# Designing a nanobody against a Bacillus cereus group 3D domain-containing protein

The target is a 3D domain-containing protein from the Bacillus cereus group.

Target sequence: MAKAKEEEKAKEIAKAKEEEKAKEVSKNNIQSAKRELTVVATAYTADPSENGTYGGRVLTAMGHDLTANPNMRIIAVDPKVIPLGSKVWVEGYGEAIAGDTGSAIKGNRIDVLMGSKSKAMNWGRQTVKVKIL

Starting nanobody, numbered sequentially along the chain: QVQLQESGGGSVQAGGSLKLSCAASGRIDSNYAWGWFRQAPGQDREFVATISSVDVTFYADSVKGRFTISRDNAKNTGYLQMNSLKPEDTAVYYCAAGLVILLTRPDNYDYWGQGTQVTVSS

All structures and binding outcomes here are computed, and none has been checked by experiment.

## CDR3 beside the target's N51

With R105→I, the binder likely ranks far above the starting design. The CDR3 arginine lies against the target's N51 and hydrogen-bonds to its backbone, while isoleucine keeps the contact without the bond. A compact, uncharged side chain apparently suits this spot better than a long, flexible cation. This design becomes the running best.

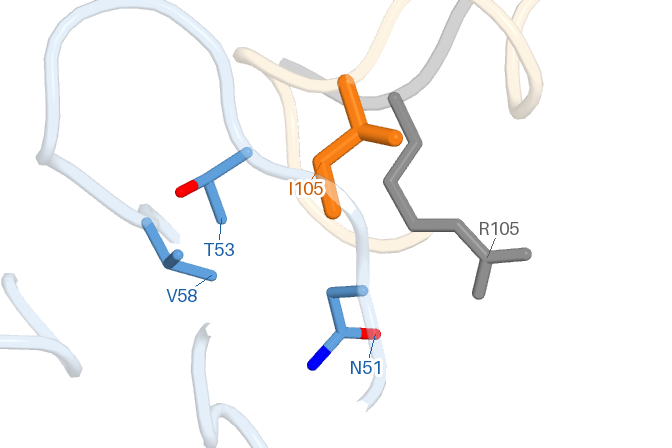
R105→I near the target's N51, T53 and V58, with the old side chain gray, the new one orange and target residues blue. Only one of the repeated predictions is pictured each time, with dashes for its possible hydrogen bonds; the discussion ignores those that don't recur across predictions.

## CDR1 and CDR2 near the target's P79 and A61

For N31→F/S52→G, the predicted effect on binding is strongly unfavorable. In the running best, N31 of CDR1 rests on the target's P79, and S52 of CDR2 grazes the target's A61. The variant cannot be placed reliably on the target, and the pair does not tell us which substitution is responsible.

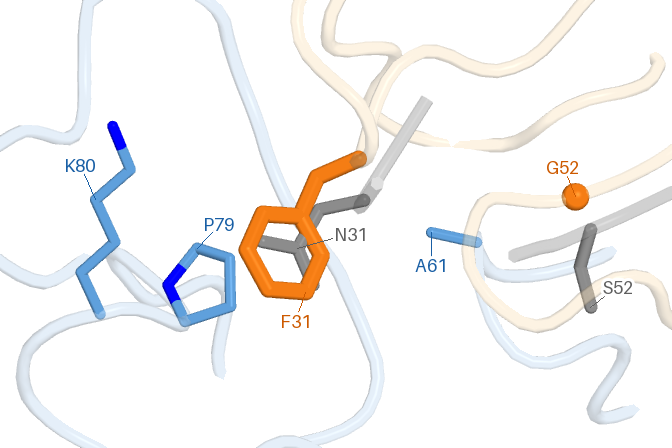
N31→F/S52→G with the target's A61, P79 and K80.

With N31→V alone, the binder may well bind much less avidly. No dependable pose emerges to replace the one with asparagine against the target's P79. Valine might seem a natural partner for proline, so perhaps asparagine's polarity or its effect on CDR1's shape matters. The contacts do not settle it.

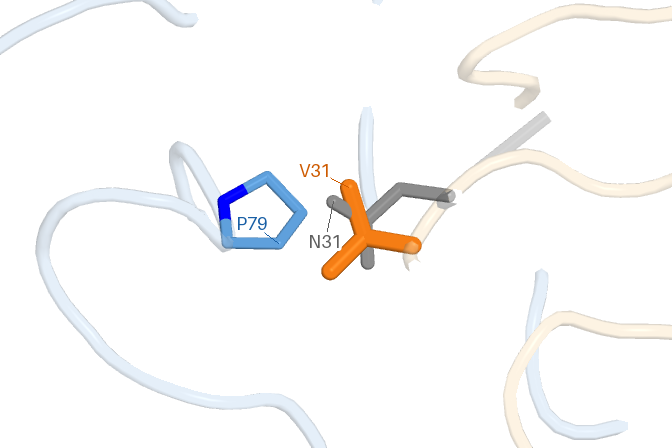
N31→V beside the target's P79.

## CDR3 against the target's Y44

L102→W likely puts the binder far below the running best. This CDR3 leucine nestles against the target's Y44 and V58 and makes a backbone hydrogen bond to the target's D100. Tryptophan leaves the binding mode uncertain, plausibly because its indole is too large for the space.

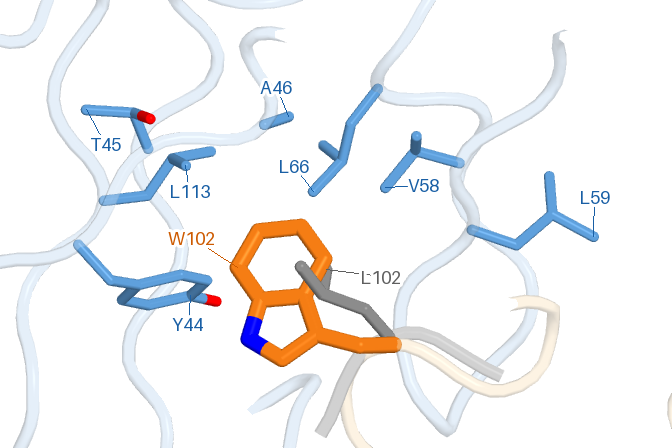
L102→W laid onto the earlier pose, near the target's Y44, V58 and L59.

The computed verdict on N31→L/L102→Y is also strongly unfavorable. It alters the side chains facing the target's P79 and Y44, and no convincing complex forms. Both positions have already proved sensitive, so either substitution could be enough.

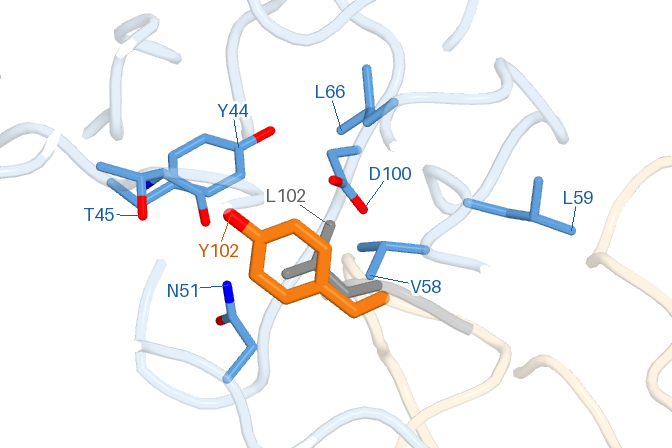
L102→Y laid onto the earlier pose, near the target's Y44, V58 and D100.

With I101→K, the binder may well hold the target more avidly. Isoleucine touches the target's Y44, A76, D100 and T101 and pairs with the T101 backbone. Lysine gives up A76 and T101, stays against Y44 and D100, and forms a salt bridge with the target's D111. Its methylene chain can presumably supply some of the old packing while its amine reaches the acid. This design is the new running best.

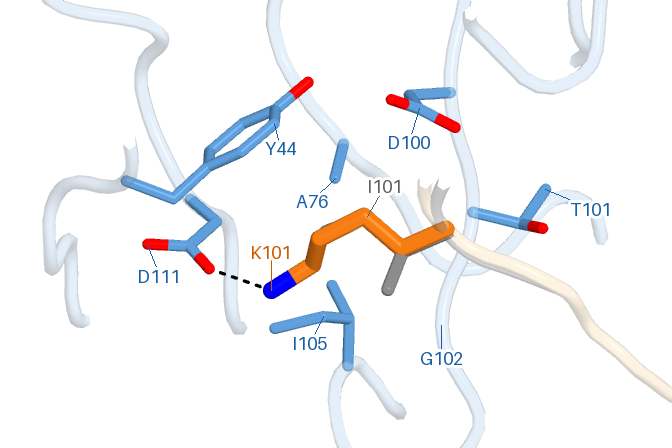
I101→K among the target's Y44, A76, D100, T101 and D111.

## CDR2 and CDR3 along the target's R57–G63 loop and S103

With F58→R/L99→F, the binder likely falls far below the running best. F58 in CDR2 lies across the target's R57 and L59, while L99 in CDR3 pairs backbone to backbone with the target's S103. The variant has no trustworthy pose. Arginine facing arginine could repel and phenylalanine could crowd its neighbors, but neither is tested alone.

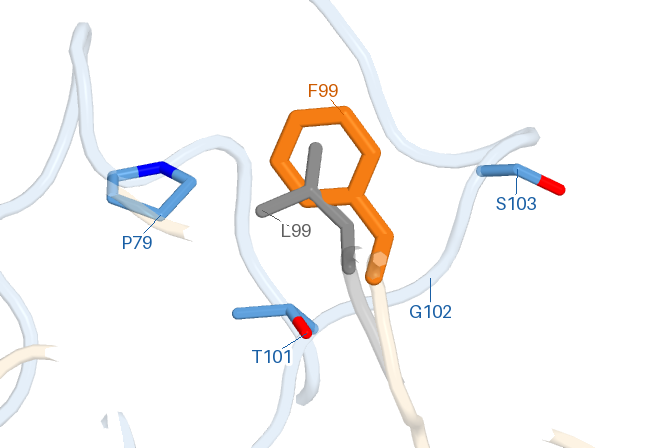
L99→F near the target's P79, T101, G102 and S103.

For F58→Y/L103→I, the prediction is favorable. Tyrosine keeps the ring against the target's R57 and L59. In CDR3, isoleucine preserves leucine's contacts with the target's L59, T60 and A61, including the backbone hydrogen bond to L59. The gains appear elsewhere: the binder's K101 recovers backbone pairing with the target's T101, and the binder's I105 now reaches the target's Y54. The loop may be seating better, though neither substitution can take sole credit. Both are carried forward in the running best.

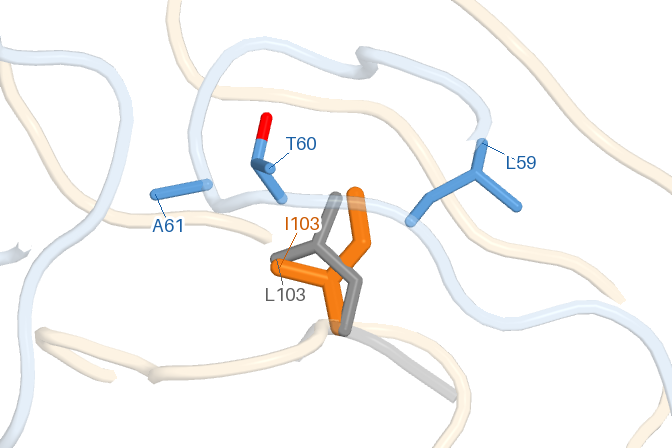
L103→I against the target's L59, T60 and A61.

Y58→S/L99→S may well make binding much less avid. The binder's S58 only skims the target's L59 and G63, leaving R57 behind. Its S99 still pairs with the target's S103 and adds a hydrogen bond to the G102 backbone, but loses leucine's contact with T101. The binder's V54 also shifts from the target's M62 to L84. Lost packing probably outweighs the added bonding, although the two serines' effects cannot be separated.

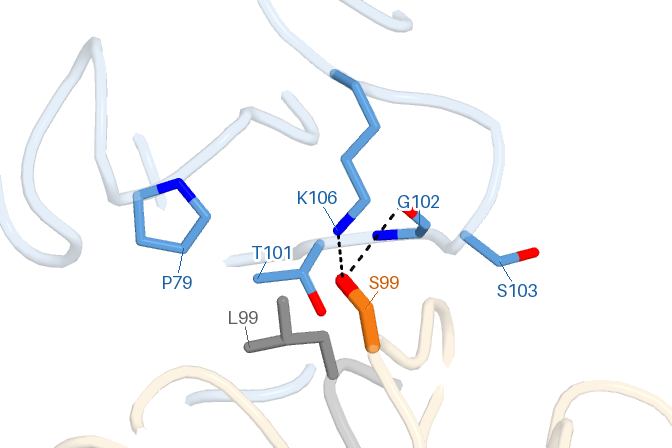
L99→S near the target's T101, G102 and S103.

With S52→W, the binder likely ranks well below the running best. By now this serine sits against the target's M62 and hydrogen-bonds to its backbone. Tryptophan touches the target's M62 and L84 but forfeits that bond. Meanwhile the binder's F47, V54 and Y58 lose hold of the target's Y54, M62 and R57, respectively, which suggests that the ring levers this side of the nanobody out of place.

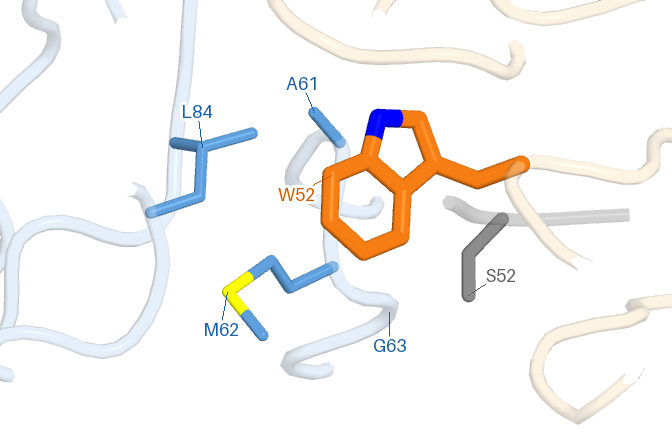
S52→W with the target's A61, M62, G63 and L84.

The predicted effect of S52→E is strongly unfavorable too, and the complex cannot be modelled with confidence. Glutamate is longer than serine, and its carboxylate cannot donate a hydrogen bond to the target's M62 backbone. Together with the tryptophan result, this points to a need for something small and polar.

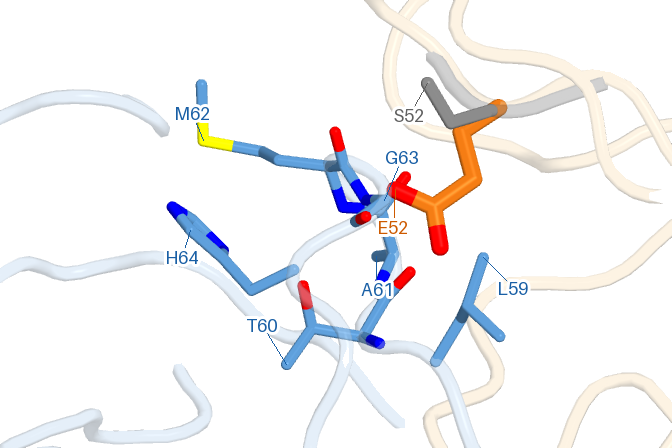
S52→E laid onto the earlier pose, near the target's A61, M62 and G63.

## CDR3 from the target's Y54 to K106

With T104→I, the binder may well bind far less avidly. This CDR3 threonine leans on the target's Y54 and hydrogen-bonds to the R57 backbone. Isoleucine keeps the branching but replaces the hydroxyl with a larger nonpolar group, and no reliable pose results. Either the lost hydroxyl or the added bulk could explain it.

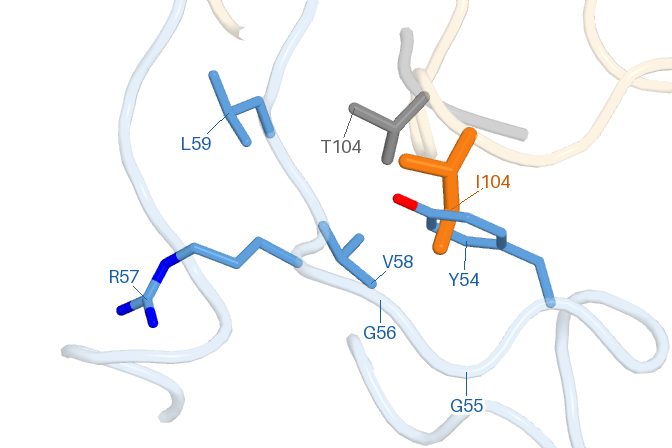
T104→I laid onto the earlier pose, near the target's Y54, R57 and L59.

With L99→E, the binder likely ranks alongside the running best. Glutamate retains backbone pairing with the target's S103 and trades the T101 contact for packing against S103 and a salt bridge to the target's K106. Farther along, the binder's T104 picks up the target's L59, and the binder's I105 moves from the target's Y54 to V58. The gains and losses seem to cancel, so leucine stays.

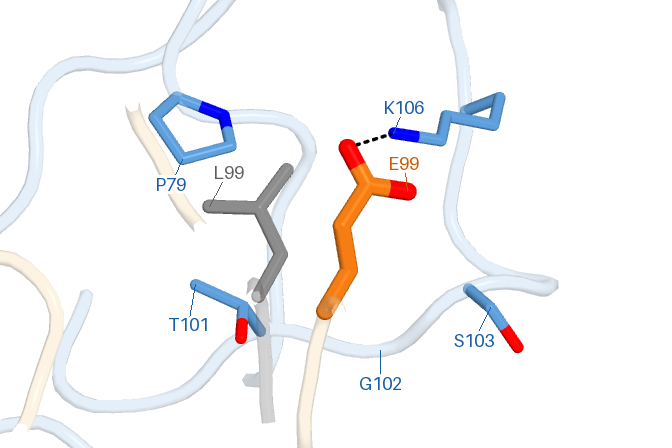
L99→E near the target's T101, S103 and K106.

For L102→Y on its own, the computed call is strongly unfavorable. As with tryptophan, the pose that holds leucine against the target's Y44 and V58 gives way to no credible alternative. The site seems unable to take a large aromatic ring.

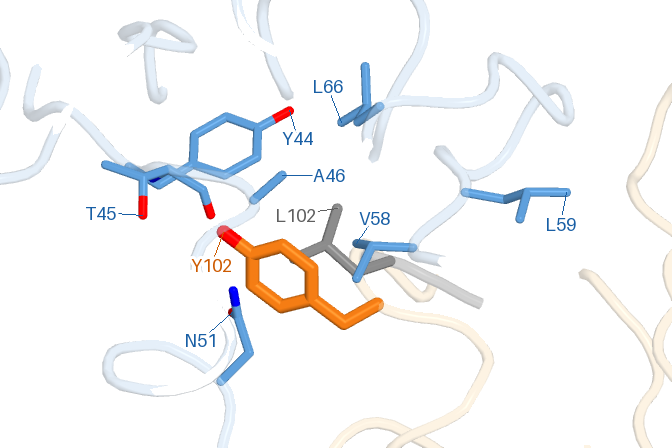
L102→Y laid onto the earlier pose, near the target's Y44, V58, L59 and L66.

With T104→Y, binding may well be much less avid, and the binder's placement is again uncertain. Tyrosine has a hydroxyl, but probably carries it too far out to reproduce threonine's bond to the target's R57 backbone. Its ring also needs much more room beside the target's Y54.

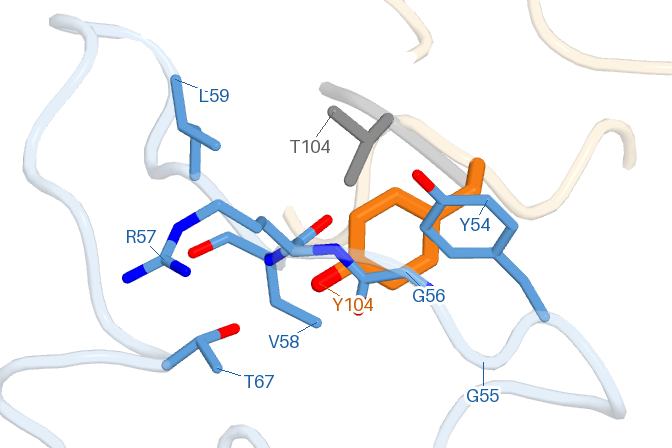
T104→Y laid onto the earlier pose, near the target's Y54, G55, G56 and R57.

L102→I/T104→S likely ranks far below the running best. The binder's I102 touches the target's V58 and L59 but loses Y44 and the hydrogen bond to D100. The binder's S104 only brushes the target's Y54 and R57, and its neighbor I105 also loses Y54. Although we cannot apportion the loss, these modest changes suggest that exact shape matters in this stretch of CDR3.

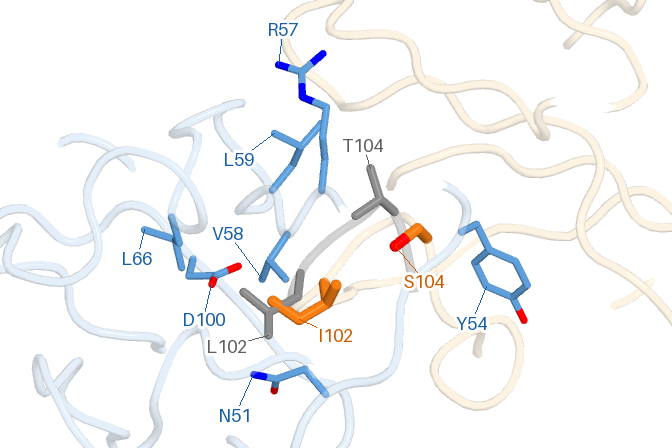
L102→I/T104→S with the target's Y54, R57, V58, L59 and D100.

## The interface as a whole

The best design overall carries F58→Y/I101→K/L103→I/R105→I. It is predicted to bind far better than the starting nanobody, with a confidently modelled interface.

Final sequence: QVQLQESGGGSVQAGGSLKLSCAASGRIDSNYAWGWFRQAPGQDREFVATISSVDVTYYADSVKGRFTISRDNAKNTGYLQMNSLKPEDTAVYYCAAGLVKLITIPDNYDYWGQGTQVTVSS

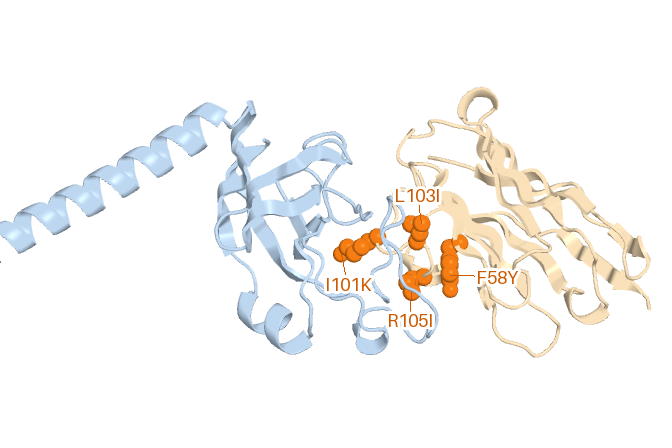
The final complex, with the target pale blue, the binder pale orange and side chains that differ from the start as orange spheres.

The predictions favor a CDR3 that hydrogen-bonds through its backbone to the target's L59, D100, T101 and S103, with closely fitted side chains along the way. The binder does best with lysine at 101 reaching the target's D111, leucine at 102 between the target's Y44 and V58, and threonine at 104 bonding to the target's R57 backbone. At 105, isoleucine is much preferred to arginine. Position 99 accepts leucine or glutamate, so a new salt bridge is not automatically a gain.

Outside CDR3, the predictions favor asparagine at 31 against the target's P79 and serine at 52 against the target's M62. An aromatic ring at 58 suits the target's R57 and L59, with tyrosine supported only together with isoleucine at 103. They argue against large rings at binder positions 52, 102 and 104, glutamate at 52, isoleucine at 104 and valine at 31.